# Design review: a minibinder against a Latilactobacillus sakei HAD hydrolase-like protein

A tryptophan in the target's first strand marked the centre of this site on the HAD hydrolase-like protein from Latilactobacillus sakei. The starting design, an 85-residue minibinder, paired its fourth strand with that target strand and set a helix on either side.

Target sequence: MAYQNAIWDFDGTLYDTYPVMLKALVAVYQQQQVPVDQDALYKAIKQTSIKKMLQALADQTGTAFATLDQQYHQLEAKTQIAPQPYPGAAAILERVSQTGRNFLMTHRDTAAQKYLAEHHLDQYFTEIVTSQNGFARKRRRTV

Starting binder sequence: MKKPKIVYSYSGGKGKIEGPISEEDLEFYEEIAKMTPKMRVFEFEEGPTVVQTSNSDFTDEEMEEAAEIAMKRVEKELKEKKKKR

A model of the two together, with the target as the first chain:
């Protein structure tokens, strides 16, 4: 019997986090008094990343990336929009668990684990592979 | 351990068969591909496969490293199961 194992990304794969990310990024743009085109920002987030969008904004405004990054995460944390799992996420996680193991690979610290537990999806995972465990060159700081 | 081979990839709404895949496994990979913008399936010489989904800006090297970590943990668990009677 072949073992079918899966490594899942959280953002934009198991969970539709784009509405939350867009709302927080729009708020950062507004704080920097930069005009907002929400459709263009949404497209850019999907094509690149929040980190790259914040760096571009830093270059545009002269504000330090670290300042914008902190503002973004503060605004994202205050968002009342809870991300939801995509339809079918529980079923496919269960199907994988019958023949193999599920792993989570994410840039997030504990937030992804909290949402998985809230939606009872954490039961399907063997462990979390983070940037500190799986990506030697990328690190996340918690405040 | 040898570098795994990619047998299936999915990006931009299109899947690409890059190695031998059973019909049952292909159906499974295509079902997962509906849930993610980017996906790769790594096949290790030892036999287990790792399906890796991605929406982030992970490099190919980061994705391969994560697949190797997951494979090592799967191998450890398989050894533990073989010890049980």

Binder residues T49, V51 and T53 made backbone hydrogen bonds along target Y3, N5 and I7. The binder's first helix covered target W8, I92 and R95, while its second lay against target I7, F103 and E127.

All structures and effects described here were predicted by computation and judged at the interface, with none measured. Each step mutated the parent sequence, meaning the best design up to that point, and every mutation refers to the binder.

## The paired strand and its flanking loops

Step 1, Q52->P, was a predicted improvement on the starting sequence. In the loop after the fourth strand, glutamine had rested against target I7 and M105. Proline instead lay against target W8 and made a backbone hydrogen bond with target D9. Its ring restricts the backbone, which may have helped extend the pairing, even though the first helix lost polar contacts with target Q4 and R95. The mutation was carried forward.

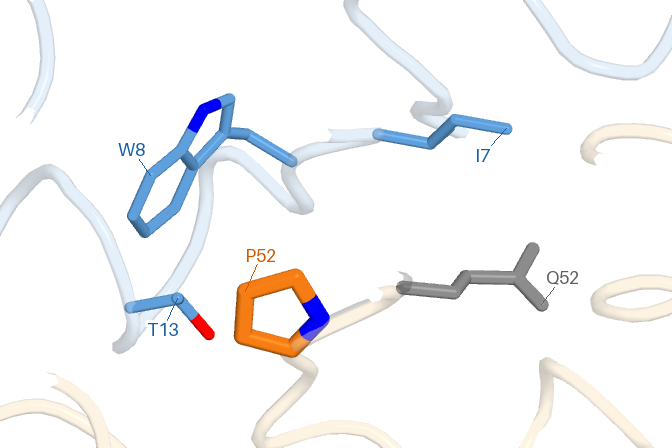
Q52->P near target I7, W8 and T13, with the old binder laid onto the new pose, the old side chain gray, the new one orange and target residues blue. In every panel, a dashed line is a polar contact in that particular model; some don't hold up in repeat predictions, and the text doesn't count them.

In silico, step 2, Y29->W/D57->N, left affinity about where it was. In the first helix, tryptophan kept the hydrogen bond to target Q4 but not the packing. Loop residue 57 left target S49 and K51 to hydrogen bond with target D9, D11 and H107. A neutral amide plausibly suits those aspartates better than another acid, but the pair brought no net benefit and was not kept.

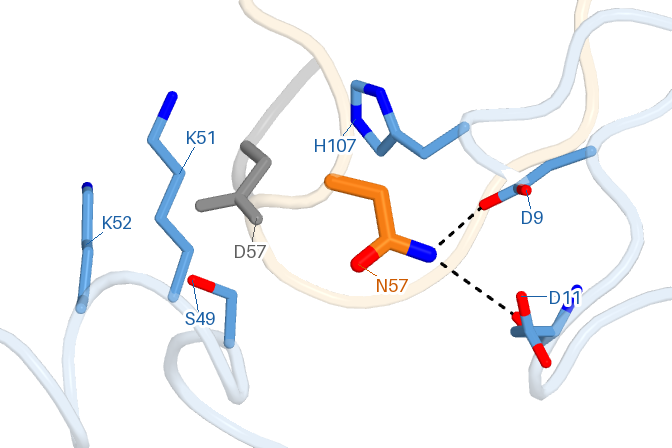
D57->N among target D9, D11, S49, K51 and H107.

After E46->L in step 3, the binder showed predicted parity with the parent sequence. Glutamate, in the loop before the fourth strand, had only grazed target Y3, whereas leucine settled against it. That hydrophobic contact was apparently too peripheral to matter, and the parent sequence stood.

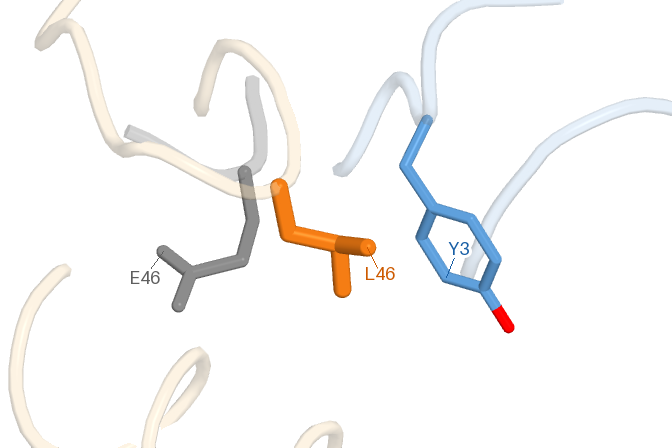
E46->L beside target Y3.

Step 4, E46->I/P48->H, registered no computed change from the parent sequence. Isoleucine made a backbone hydrogen bond with target Y3. In the fourth strand, proline had bonded through its backbone to target Q4 and N5, and histidine paired with target Y3 and N5. Replacing proline frees a backbone amide to donate a hydrogen bond, yet the added pairing did not pay off here, and both mutations were set aside.

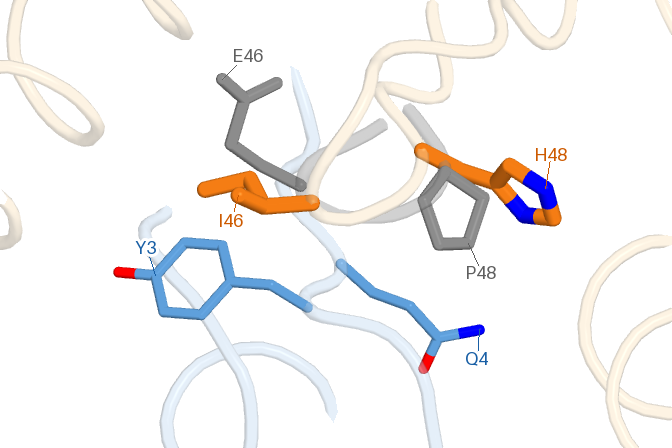
E46->I/P48->H alongside target Y3 and Q4.

As modelled, step 5, E46->P, did not appreciably alter affinity. Proline made closer contact with target Y3 than glutamate had. Elsewhere, binder D57 came near the like charges of target D9 and D11, and binder S54 lost its hydrogen bonds to target G12 and T13. These changes may have offset one another, and glutamate stayed.

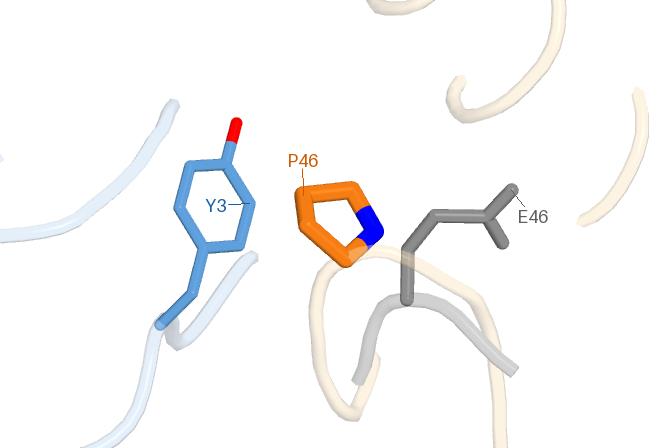
E46->P next to target Y3.

## The second helix and the loop after the first

After T36->L/R73->D in step 6, the binder showed a predicted loss in affinity relative to the parent sequence. Leucine pressed against target T13, which the loop threonine had only brushed. In the second helix, arginine had lain across target F103 and formed a salt bridge with target E127. Aspartate gave up both and placed a negative charge near that glutamate. Repulsion is a likely contributor, although its effect could not be separated from that of the leucine. Neither was kept.

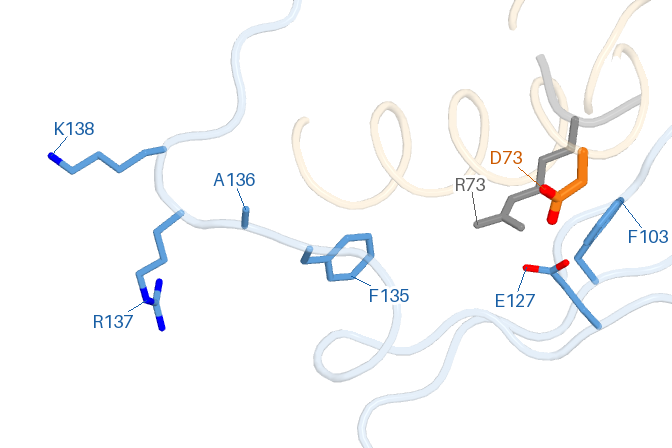
R73->D with target F103, E127, F135 and K138.

Step 7, A70->L, came out level with the parent sequence in the prediction. Leucine touched the same target residues from the second helix as alanine had, I7 and F103, while nearby binder A66 lost its contact with target I7. The extra bulk seemed to redistribute existing packing, and alanine remained.

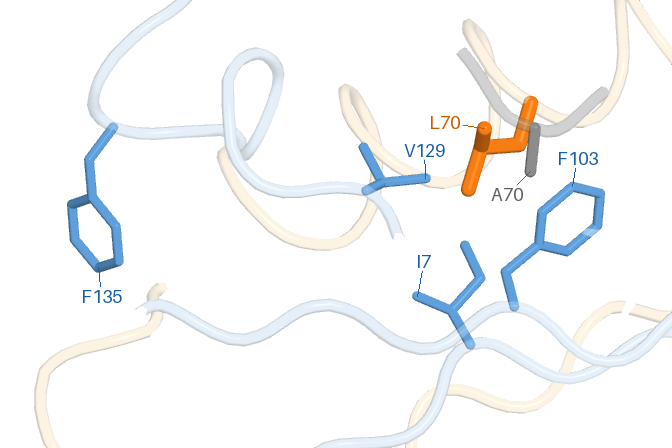
A70->L facing target I7, F103, V129 and F135.

In silico, step 8, A66->I, made no real difference to affinity. A helical turn away from position 70, isoleucine retained alanine's contacts with target I7 and M105 and also reached target F135. Farther along the helix, binder V74 lost touch with target R101. This hydrophobic face appeared to accept a larger side chain without rewarding it, and the mutation was dropped.

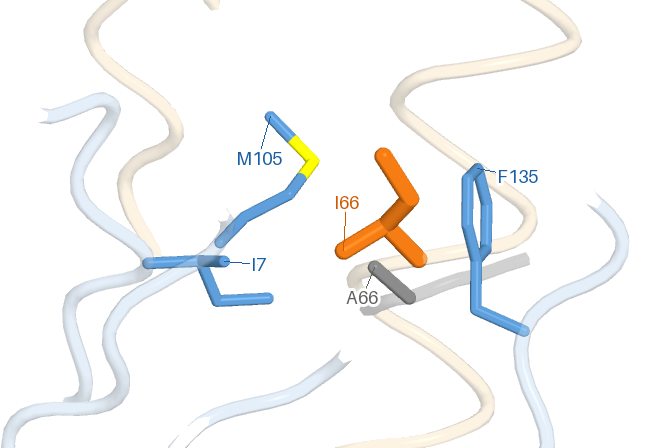
A66->I facing target I7, M105 and F135.

## The target's amino terminus and central strand

After P48->F in step 9, the binder showed a predicted gain in affinity over the parent sequence. Proline had offered only backbone bonds to target Q4 and N5. Phenylalanine paired with target Y3 and N5 and also packed against target A2 and Q4, while binder E31 recovered its salt bridge with target R95. Histidine had given the same pairing and salt bridge in step 4, alongside E46->I, without a gain. The packing of the larger, less polar ring was therefore the likelier explanation. F48 joined P52 in the parent sequence.

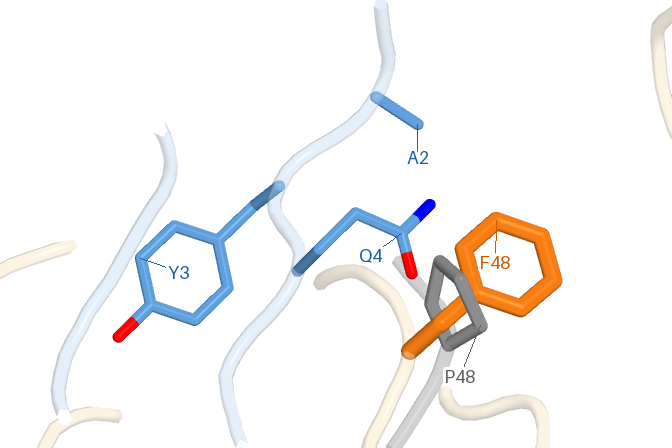
P48->F beside target A2, Y3 and Q4.

Step 10, T36->I, was a computed regression from the parent sequence. Threonine by now touched both W8 and T13 of the target, and isoleucine kept only T13. Binder T49 also lost a hydrogen bond to target N5. Both side chains are branched, so this single mutation suggested that the loop preferred threonine's smaller size or its hydroxyl, a reading consistent with the leucine in step 6. Threonine was retained.

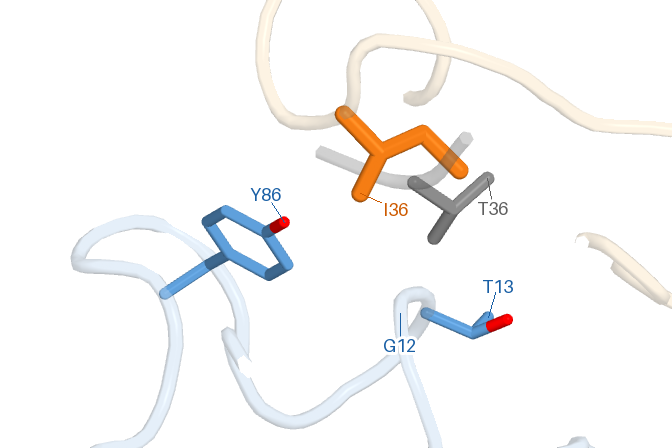
T36->I near target G12, T13 and Y86, with the old binder laid onto the new pose.

Step 11, P52->A/E68->K, was expected from the model to lower affinity. Alanine lost proline's contact with target W8 and its backbone bond to target D9, leaving only a glancing approach to target I7 as the binder shifted. Position 68, in the second helix, had no lasting target contact with either side chain. The loss of proline was the more plausible cause, in line with step 1, though an effect of the charge reversal could not be excluded. Both were discarded.

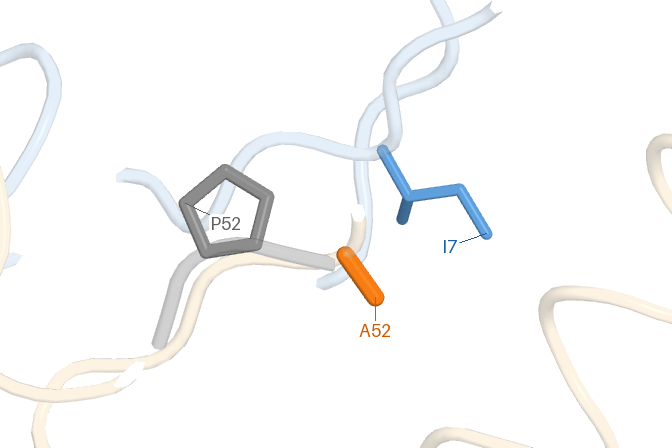
P52->A near target I7, with the old binder laid onto the new pose.

After E24->K in step 12, predicted affinity matched that of the parent sequence. Glutamate in the first helix had leaned on target M1 and hydrogen bonded to its backbone, whereas lysine scarcely reached it. Chain ends are often mobile, which may explain why that contact was dispensable. The parent sequence was unchanged.

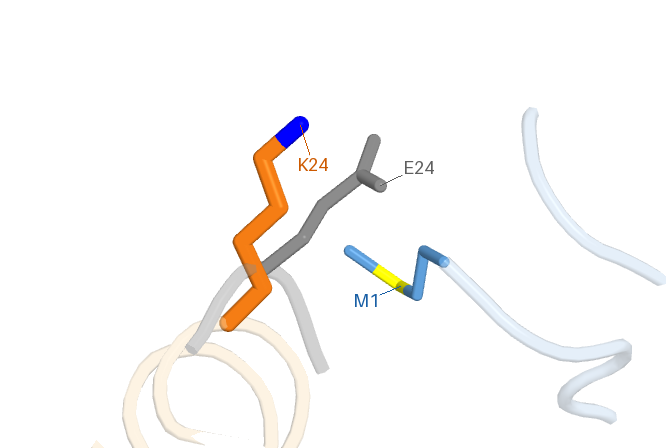
E24->K beside target M1.

Step 13, T53->L/S54->K, fell behind the parent sequence in the prediction. In the loop after the strand, threonine had hydrogen bonded to target D9, while serine had sat against target G12 with backbone bonds to target D9 and T13. The pose moved so that leucine took over serine's contacts and lysine found no stable partner. Binder Y29 also let go of target Q4. Small polar residues may fit this turn better, but neither mutation was tested alone, and neither was kept.

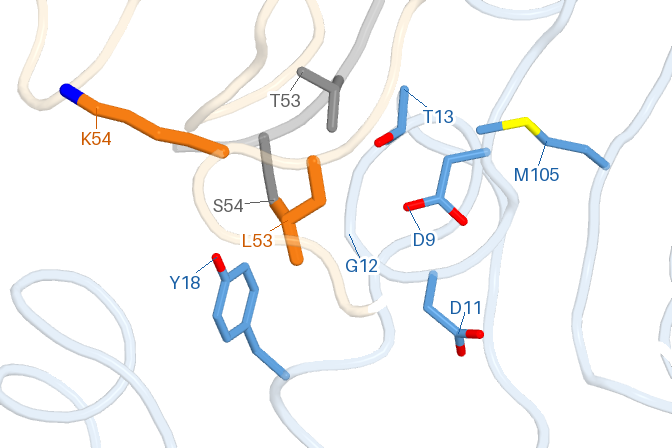
T53->L/S54->K among target D9, D11, G12, T13, Y18 and M105.

## The first helix and the loops around the strand

In silico, step 14, F28->L/K38->N, raised affinity for the target. Phenylalanine in the first helix had contacted target M1, Q4, R95 and V96, whereas the smaller leucine lay against target Y3. In the following loop, lysine had lacked a consistent partner, and asparagine hydrogen bonded to target Y18 and the backbone of target K46.

The binder also moved on the target. Its F48 now paired with target N5 and I7, two residues along from before, its M35 reached target Y86, and its E27 formed a salt bridge with target R95. Less bulk at position 28 may have allowed the move while the new amide anchored it, but the credit belonged to the pair. Both entered the parent sequence.

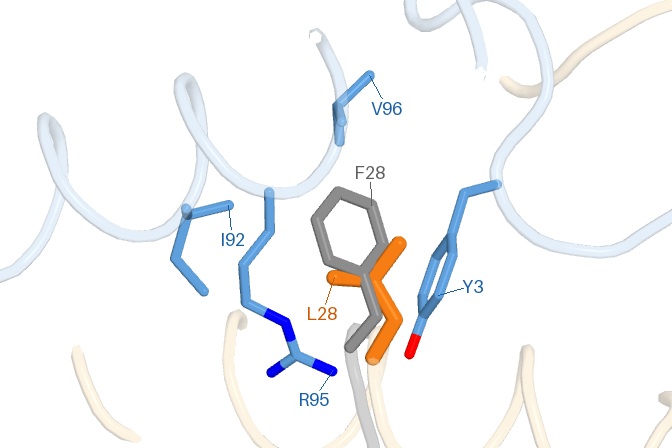
F28->L with target Y3, I92, R95 and V96, the old binder laid onto the new pose.

After E46->L in step 15, the binder was computed to be on a par with the parent sequence. Unlike in step 3, position 46 now hydrogen bonded to target N5. It did so through its backbone, and leucine preserved those bonds, which probably explains the indifference to this exchange. Glutamate was left in place.

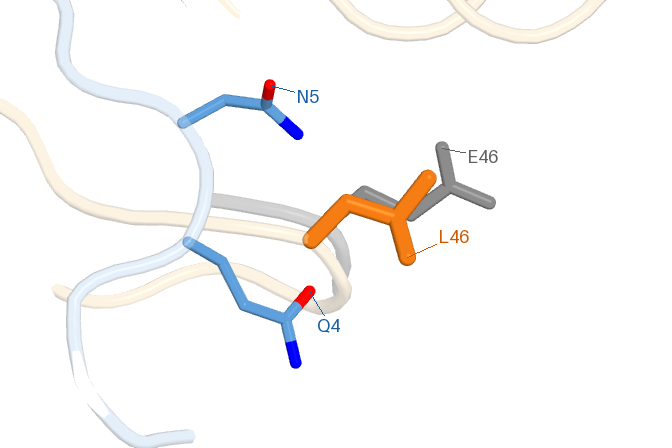
E46->L beside target Q4 and N5.

Step 16, E45->F/N55->M, was a predicted setback relative to the parent sequence. Loop residue 45 went from skimming target Q4 to having no settled contact. Asparagine at position 55 had touched target M21 and S49 and hydrogen bonded to the backbone of target I45 and I50. Methionine lay against target D11, Y18 and M21 without replacing those bonds, and binder N38 lost its bond to target Y18. The missing amide offered a reasonable explanation, though an unpartnered phenylalanine may also have contributed. The pair was dropped.

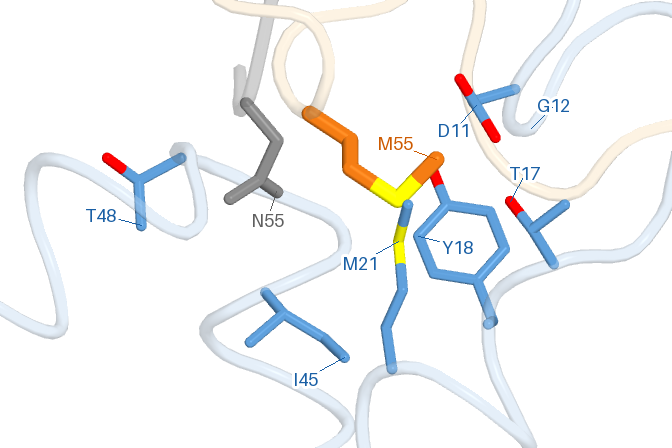
N55->M among target D11, Y18, M21, I45 and T48.

As modelled, step 17, E46->D/F48->M, lowered affinity for the target. Residue 46 lost its backbone bonds to target N5 and only grazed target Y3. Methionine paired with target Y3 and N5, as in the earlier strand alignment, and touched target Q4 in place of phenylalanine's Y3 and A6. Binder M35 and T36 both came away from target Y86. The aromatic ring may have helped hold the newer alignment, although the shorter acid could share the blame. Neither mutation was kept.

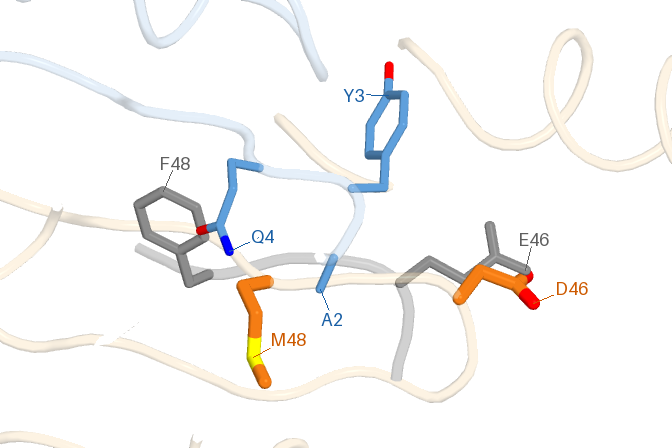
E46->D/F48->M near target A2, Y3 and Q4, with the old binder laid onto the new pose.

## The interface as a whole

The best design was the one from step 14, carrying F28->L/K38->N/P48->F/Q52->P. It was predicted to be far better than the starting design, and its interface was modelled with confidence.

Final binder sequence: MKKPKIVYSYSGGKGKIEGPISEEDLELYEEIAKMTPNMRVFEFEEGFTVVPTSNSDFTDEEMEEAAEIAMKRVEKELKEKKKKR

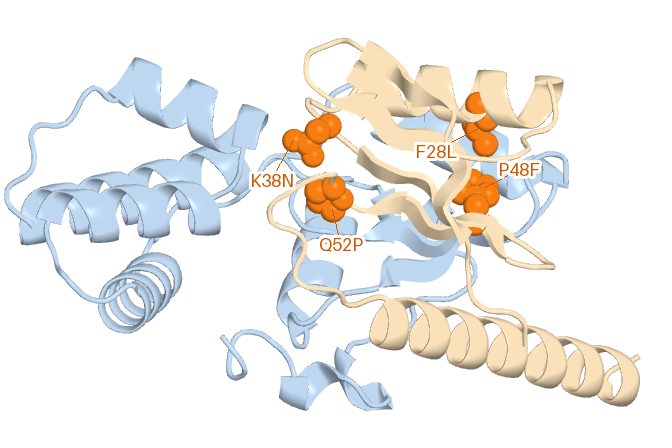
The final complex, with the target pale blue, the binder pale orange and side chains that differ from the start shown as orange spheres.

The predictions favored a binder that paired its backbone with target N5, I7 and D9, here through binder positions 46, 48 and 50. The clearest side-chain preferences, each isolated by a single mutation, were phenylalanine at binder position 48 and proline at 52. Leucine at 28 and asparagine at 38 were favored together, and small polar residues appeared to suit binder loop positions 36 and 53 to 55.

Hydrophobic packing flanked the strand, with binder I32 and M35 covering target W8, Y86, A89 and I92, and binder F58, A66, A70 and V74 covering target I7, F103 and M105. Extra bulk at binder position 66 or 70 and hydrophobic replacements at 46 brought no predicted benefit. The predictions argued against a larger hydrophobic residue at binder position 36. On the less certain evidence of paired mutations, they also argued against an acid facing target E127, long side chains at binder positions 53 to 55, and giving up the binder's F48 or P52.